How does a small protein hold on to a surface where oily, aromatic and charged groups sit side by side? Hydrophobic side chains gain from being covered, while polar groups give up water when a partner arrives and need something in return. That is the problem posed by our site, on a lipocalin-like domain-containing protein from Hoylesella marshii, where strands rich in phenylalanine and leucine run beside loops bearing arginine.

Here is the target sequence: MWHLEHIDTLATGGTCSLAKQRLFWSFQGRLLDLSDKDNNHRHCLARFLHQEDSLKLHSPYEYDREHGDKPLTAPTLLIPYGIGSLQEGFRVESLSSSKLILRSKHLQLRLRKF

And here is the starting design, a minibinder of 65 residues: NKSELLIDSPEDIKDRYYDYAKGKVSEEFDFATFEFVYDDDPDDDGYRFRFYDKNGKLVKTVRLI

This is the structural model for those sequences.
Amino acid sequence: MWHLEHIDTLATGGTCSLAKQRLFWSFQGRLLDLSDKDNNHRHCLARFLHQEDSLKLHSPYEYDREHGDKPLTAPTLLIPYGIGSLQEGFRVESLSSSKLILRSKHLQLRLRKF
Amino acid sequence: NKSELLIDSPEDIKDRYYDYAKGKVSEEFDFATFEFVYDDDPDDDGYRFRFYDKNGKLVKTVRLI
Repeated sequence: MWHLEHIDTLATGGTCSLAKQRLFWSFQGRLLDLSDKDNNHRHCLARFLHQEDSLKLHSPYEYDREHGDKPLTAPTLLIPYGIGSLQEGFRVESLSSSKLILRSKHLQLRLRKF
Repeated sequence: NKSELLIDSPEDIKDRYYDYAKGKVSEEFDFATFEFVYDDDPDDDGYRFRFYDKNGKLVKTVRLI
């Protein structure tokens, strides 16, 4: 389980600290779980593929295991988690036992193992 | 391949969801033992708890993420 601590905007060099929020990325089997333990943002899922320094996300859903997860048709619910597209590509800039840094076209995400 | 660092261990996932799964089975059944498994069915893959009674009979499967 990875705590989302920072979202950096590559074009401006600006950063948004999320260290006081409880937003998590959890890779569980073949699904990415995107959760907010404070319930300020929707609980989402996505399919992922990790190959070397590439992490690709696709087929995102709004979480509802009991009634059937709803496919997302726009990335609006994913934006708080640092995902700007229904099919999103990241370069894995760093991956260790404690640190995960992801870079998309516009953003850098900094996550810490929780 | 660094996917082991990225992906949560089966043990961490089991511990995360056990209380939820136990709550679901306990609504309807008594149980004695359980399994935690990954089902790789191409139409419905995922982690599951399988709960068994004292006679070893499967009484409920709880589907997870």

Every structure and binding outcome here is a prediction from modelled complexes, not a measurement.

At the outset, the binder's first helix and the loop after it lay L5, L6 and I7 against a largely hydrophobic patch that includes the target's F27, F48, L95 and L100. The binder's second helix meets the target's Q28. Binder residues Y38 and D45 reach the target's R30 and R47, respectively, and the binder's tail lies near the target's R65. We compare each candidate with the baseline, the best design so far, and every replacement is in the binder.

We begin with I7→V, which is predicted to be neutral. Valine is a carbon shorter than isoleucine, but it is still branched and hydrophobic, and it rests against the same target rings, F27 and F48. Apparently that carbon is dispensable. We keep the starting design as the baseline.

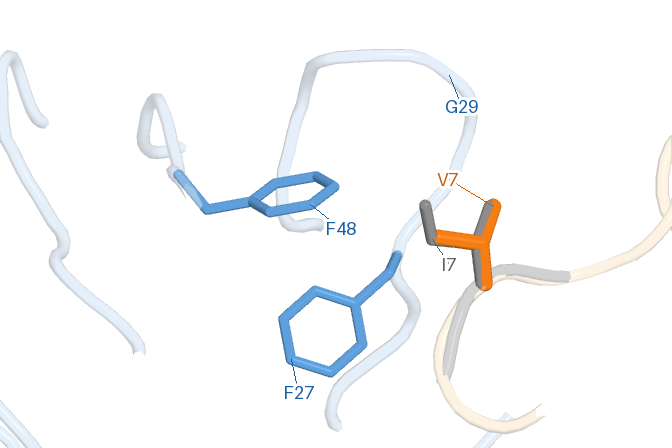
I7→V beside the target's F27, G29 and F48, with the old side chain gray, the new one orange and target residues blue. Each close-up shows one of several predicted models, with close polar atoms joined by dashes; the discussion ignores those that don't recur across predictions.

With L6→V + Y47→S, the modelled interface deteriorates sharply, and the binder has no reliable placement. L6 normally nestles among the target's F27, H50, L95 and L100, with a backbone hydrogen bond to W2, whereas the binder's Y47 only grazes the target's Q28 and G29. Valine may be too short for that hollow, but losing the tyrosine could also disturb the binder's own sheet.

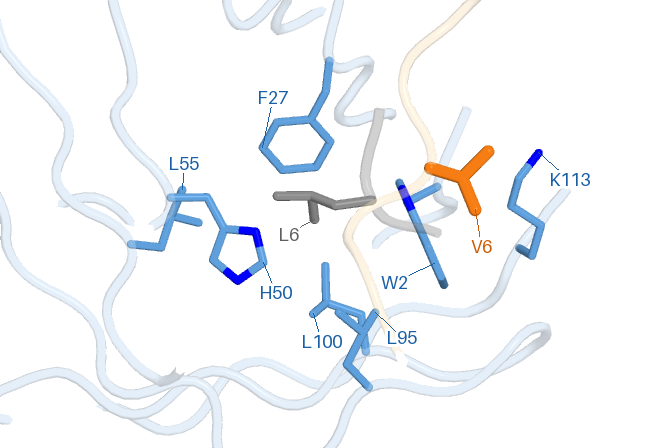
L6→V with the target's W2, F27, H50, L55, L95, L100 and K113.

Y20→W leaves predicted binding about where it was. This tyrosine, in the second helix, only brushes the target's E66, and tryptophan finds no lasting partner. A larger ring seems to offer little here, so we leave it behind.

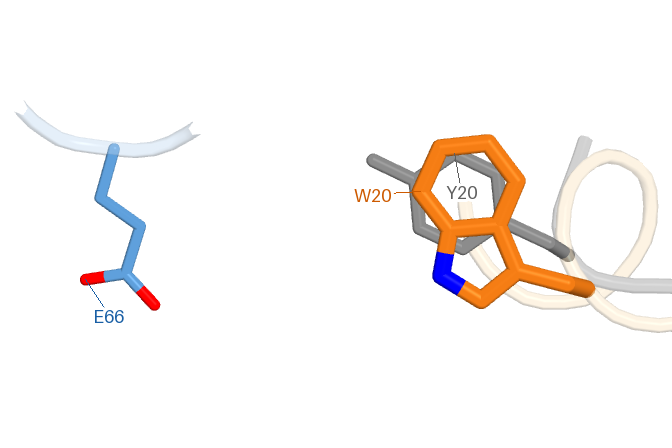
Y20→W near the target's E66.

The candidate L6→F + I7→Q is predicted to bind far worse. Phenylalanine keeps all of leucine's partners, so the contacts alone reveal no fault there. Glutamine stays against the target's F27 and hydrogen-bonds to the backbone of G29, but lets go of F48. The cost could come from a polar amide on an oily surface, an ill-fitting ring, or both.

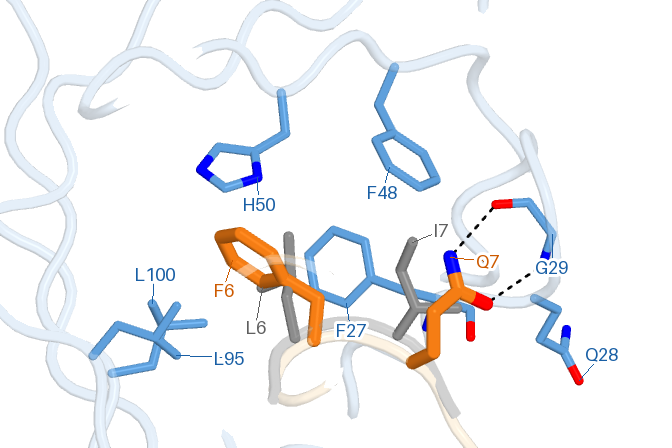
L6→F + I7→Q among the target's F27, Q28, G29, F48, H50, L95 and L100.

For D40→N, the model sees no real change. The loop aspartate hardly reaches the target's R30, while asparagine hydrogen-bonds to it, and the binder's Y38 gains contact with the target's G29. Perhaps the new bond merely compensates for the lost negative charge. The baseline stands.

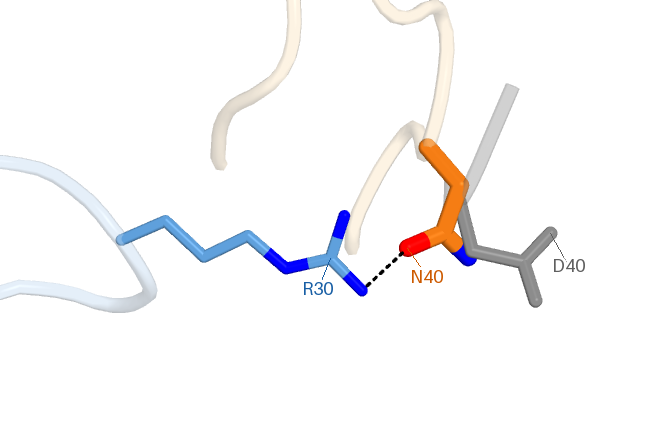
D40→N beside the target's R30.

Next comes K2→N, predicted to be neutral. Lysine, at the start of the first helix, leans on the target's L95, and the shorter asparagine only skims L95 and H50. This contact at the rim seems to contribute little, and we retain lysine.

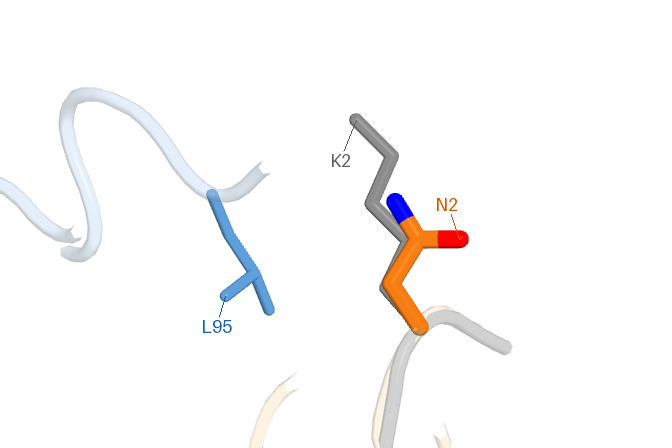
K2→N next to the target's L95.

Y38→E is computed to be neither favorable nor unfavorable. The tyrosine, on the binder's first strand, lies against the target's R30. You might expect glutamate to pair with that arginine, but it makes only glancing contact with R30 and G29. Opposite charges need suitable geometry as well as proximity, and tyrosine stays.

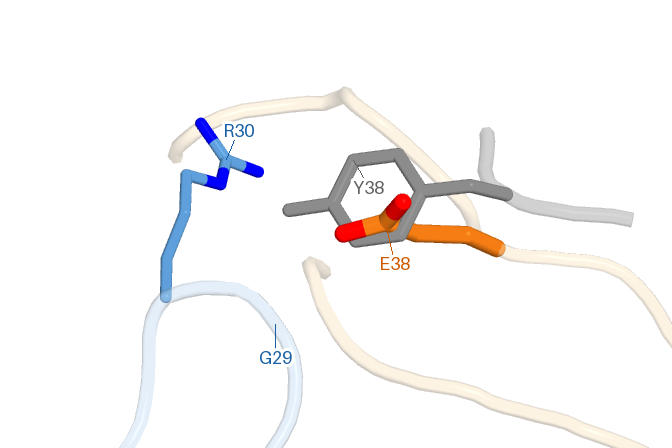
Y38→E by the target's G29 and R30.

L6→I + L64→A makes the binder much less likely to bind, by the model. The binder shifts: I6 ends up on the target's S97, and L5 moves onto F27, H50 and L100, formerly covered by L6. The binder's I7 also loses the target's F48. In the tail, alanine preserves the backbone hydrogen bond to the target's R65 and adds one to Y63. This suggests that isoleucine, branched close to the backbone, fits leucine's place poorly, although the pair prevents firm attribution.

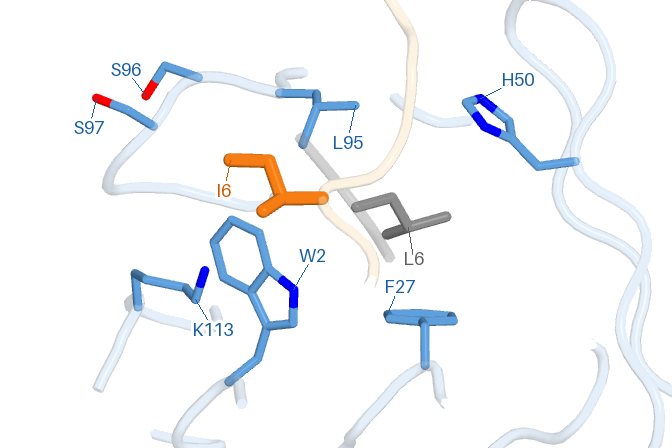
L6→I with the target's W2, F27, H50, L95, S96, S97 and K113.

With S3→F, the modelled interface holds level. Serine's hydrogen bond to the target's H50 gives way to a ring that scarcely meets H50 and F48. The binder's L6 and I7 lose contact with the target's L95 and F48, respectively, so the contacts do not explain the tolerance. We keep serine.

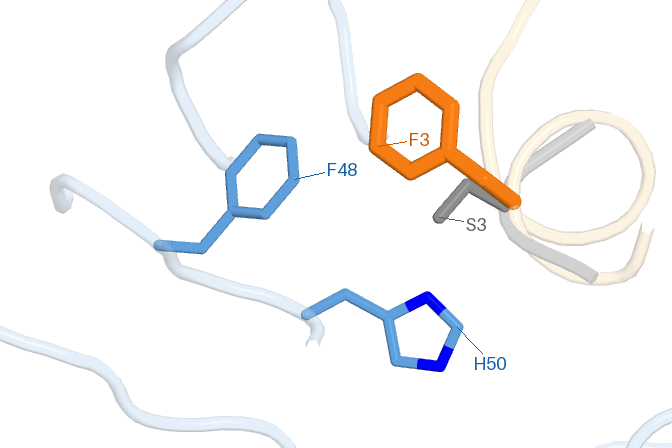
S3→F near the target's F48 and H50.

L6→F + Y38→D is predicted to be strongly deleterious, leaving no trustworthy complex to inspect. Both leucine's hydrophobic fit and tyrosine's contact with the target's R30 are at stake. Since glutamate was tolerated at 38, suspicion falls on the bulky phenylalanine, though aspartate is shorter and less suited to a strand.

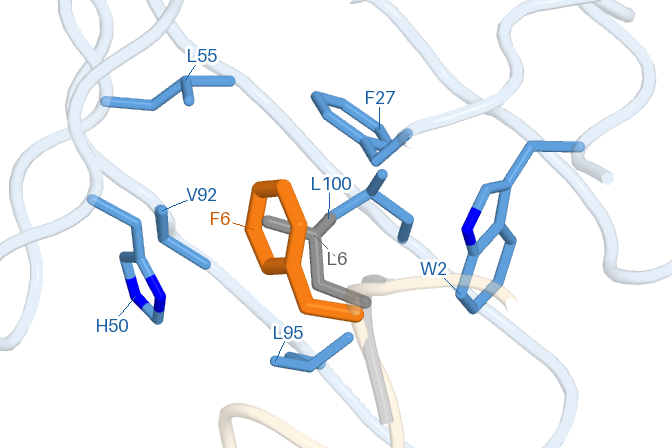
L6→F with the target's W2, F27, H50, L55, V92, L95 and L100.

K24→V is predicted to bind about as well as the baseline. Lysine in the second helix forms a salt bridge with the target's E66, while valine makes no persistent contact. An exposed ion pair competes with water, which may be why its loss matters so little. We still have our starting design.

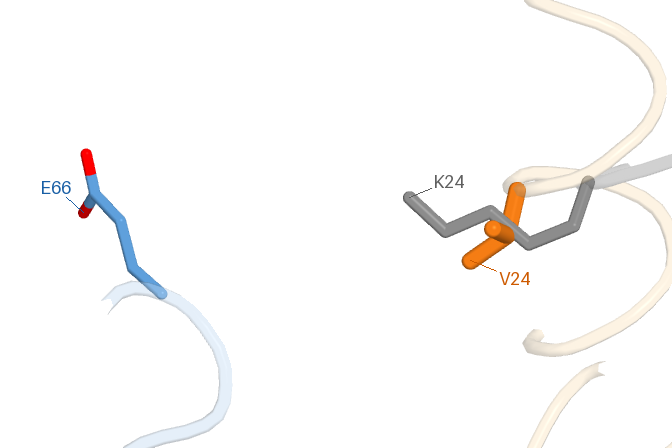
K24→V near the target's E66.

Now take L64→Y, which is predicted to bind better. Leucine, in the tail, offers a backbone hydrogen bond to the target's R65. Tyrosine makes only light contact with the target's Q28, D33, H43, Y63 and R65. A ring with a hydroxyl plausibly suits these aromatic and polar surroundings, but the contacts do not establish the reason. This candidate becomes the baseline.

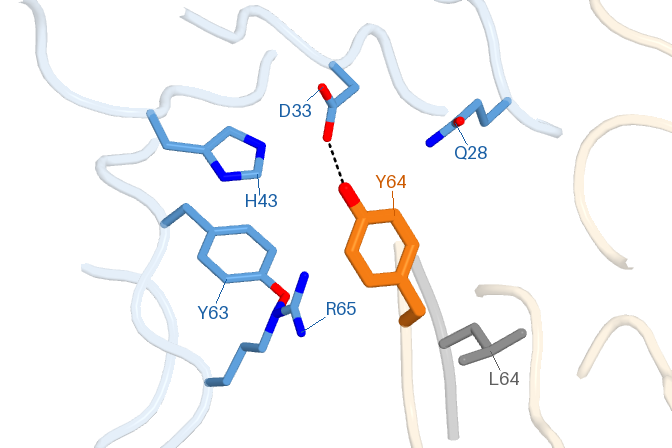
L64→Y among the target's Q28, D33, H43, Y63 and R65.

I7→A + Y38→F is computed to be unfavorable. Alanine gives up isoleucine's packing on the target's F27 and F48, only grazing F27 and K113. In this baseline, Y38 lies against the target's G29 and R30 and hydrogen-bonds to R30's backbone; phenylalanine lacks the hydroxyl and makes only faint contact. The binder's R16 also loses its bond to the target's Q28. Any of these losses could contribute.

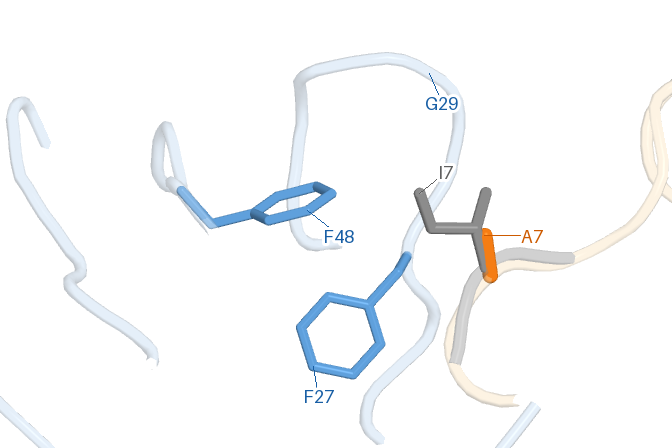
I7→A with the target's F27, G29 and F48.

For L5→I + Y47→D, predicted binding falls steeply, and the model cannot settle on an arrangement. L5 had covered the target's L95, S96 and S97, while the binder's Y47 was marginal to the interface. Isoleucine may fit the helix less well, or aspartate may destabilize the second strand; we cannot separate the two.

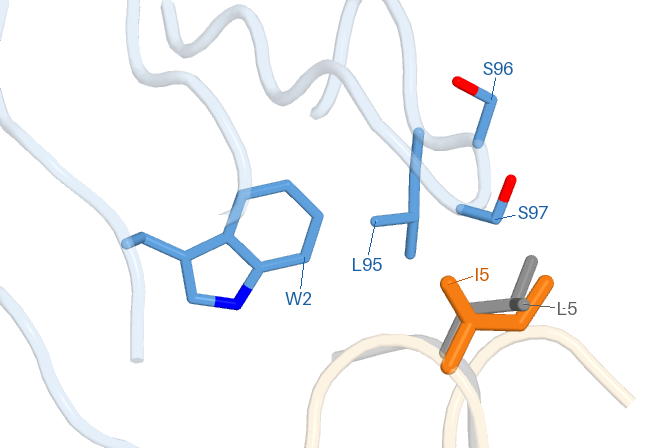
L5→I with the target's W2, L95, S96 and S97.

The pair L5→P + L6→Q is predicted to be highly deleterious, again without a credible docked structure. It removes both leucines that present the first helix to the target's hydrophobic patch. Proline can distort a helix, and glutamine brings a polar group to the hollow by the target's F27 and L100, so either could be responsible.

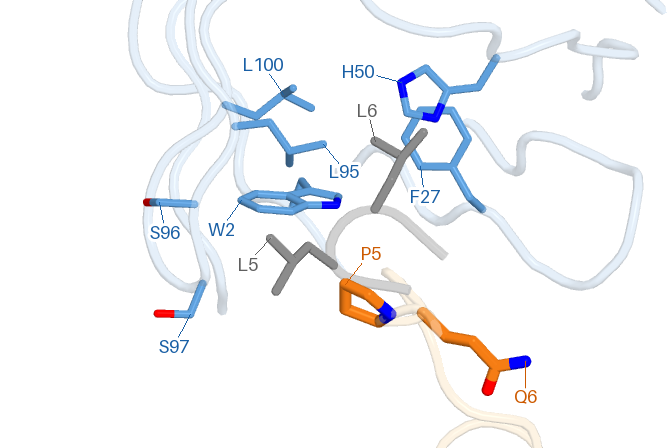
L5→P + L6→Q, overlaid on the earlier design's pose, with the target's W2, F27, H50, L95, S96, S97 and L100.

With D45→E, the modelled interface improves. The loop aspartate already lies against the target's R30 and forms a salt bridge with R47. Glutamate keeps those contacts and pairs its charge with R30 as well, presumably through the reach of its extra methylene. The binder's P42 gains a backbone hydrogen bond to the target's R47, and the binder's Y47 settles against the target's Q28. We carry E45 forward alongside Y64.

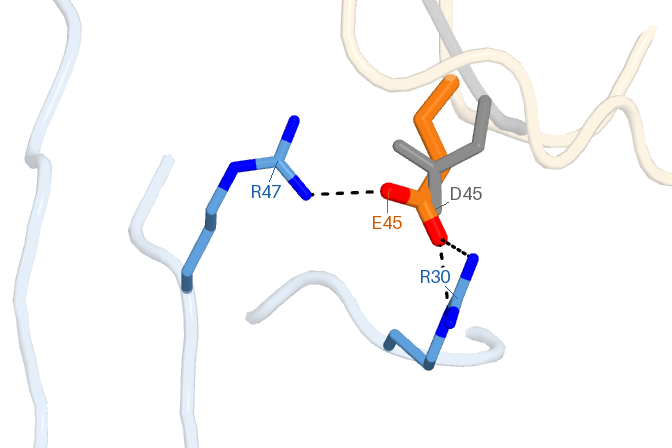
D45→E with the target's R30 and R47.

D40→Q + I65→W is predicted to be beneficial. Glutamine, like aspartate, hardly touches the target's R30. The terminal isoleucine now only brushes the target's Q28 and Y63, and tryptophan makes a backbone hydrogen bond to Y63 while the binder's Y64 loses its own. That exchange does not clearly explain the gain, and neither replacement can take sole credit. Both join the baseline.

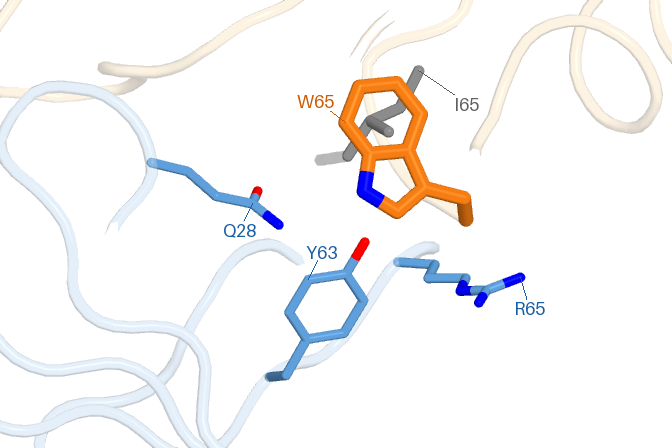
I65→W, with the old binder overlaid on the new pose, beside the target's Q28, Y63 and R65.

R16→P is predicted to bind much worse, with no dependable position for the binder. In this baseline, the arginine rests against the target's M1 and hydrogen-bonds to S26. Proline cannot reproduce that reach, and it removes a backbone hydrogen-bond donor within the second helix. The damage may therefore involve the fold as well as the interface.

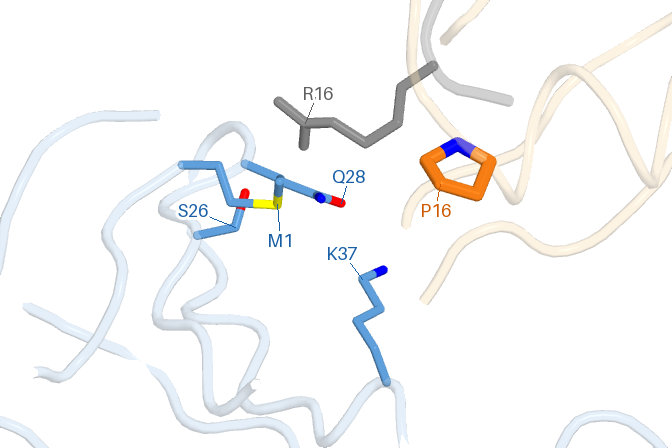
R16→P, overlaid on the earlier design's pose, with the target's M1, S26, Q28 and K37.

Y20→I + E45→P is computed to be strongly unfavorable. Neither residue at 20 makes steady contact. Proline at 45 touches the target's L31 but forfeits the salt bridges to R30 and R47. The binder's R63 gains a salt bridge to the target's D69, yet like charges also meet: binder K24 with target R65, and binder D44 with target D69. Losing glutamate is the likelier cause, though it is not isolated.

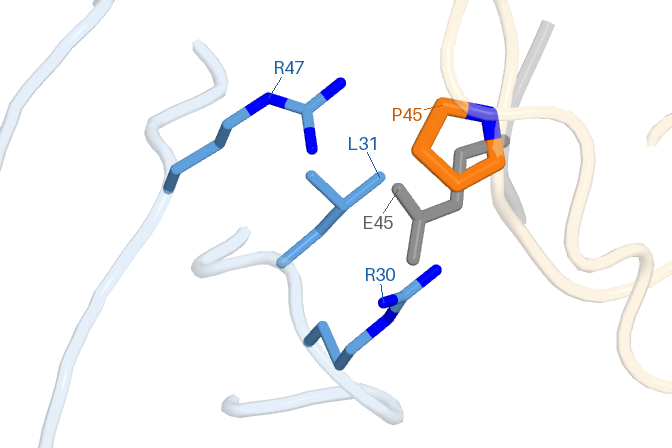
E45→P with the target's R30, L31 and R47.

The best design overall therefore carries D40→Q + D45→E + L64→Y + I65→W. It is predicted to bind far better than the starting design, with a confidently modelled interface in which the binder's Y64 now lies against the target's Y63 and R65.

Its sequence is: NKSELLIDSPEDIKDRYYDYAKGKVSEEFDFATFEFVYDQDPDDEGYRFRFYDKNGKLVKTVRYW

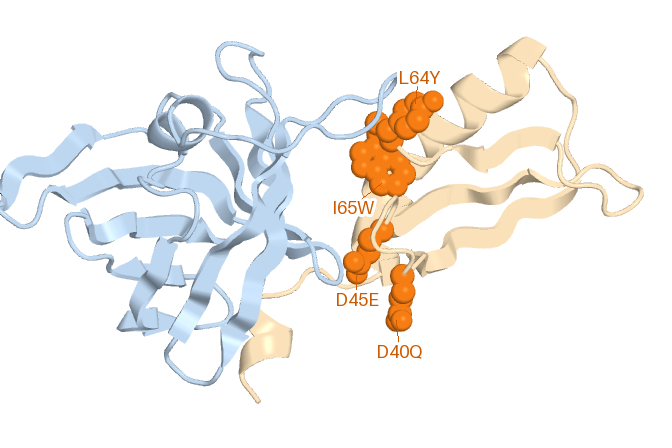
The whole final complex, with the target pale blue, the binder pale orange and side chains that differ from the start as orange spheres.

So what does this target want? At its hydrophobic patch, the predictions favor leucines at binder positions 5 and 6 and a branched hydrophobic residue, isoleucine or valine, at 7. Every candidate that alters L6 is predicted to be far worse, although each carries another replacement too. Next to that patch, the favored design retains D8 and R16, which hydrogen-bond to the target's S26, and Y17, which hydrogen-bonds to Q28.

At the target's R30 and R47, the predictions favor glutamate at binder position 45, long enough to engage both. In the tail they favor tyrosine at 64, with tryptophan at 65 supported only in combination with glutamine at 40. The single replacements tried at binder positions 2, 3, 20, 24 and 38 make little predicted difference. The model argues against proline in the helices or at 45, and for caution over reshaping L6, making position 7 tiny or polar, or swapping the binder's Y47 for a small polar residue.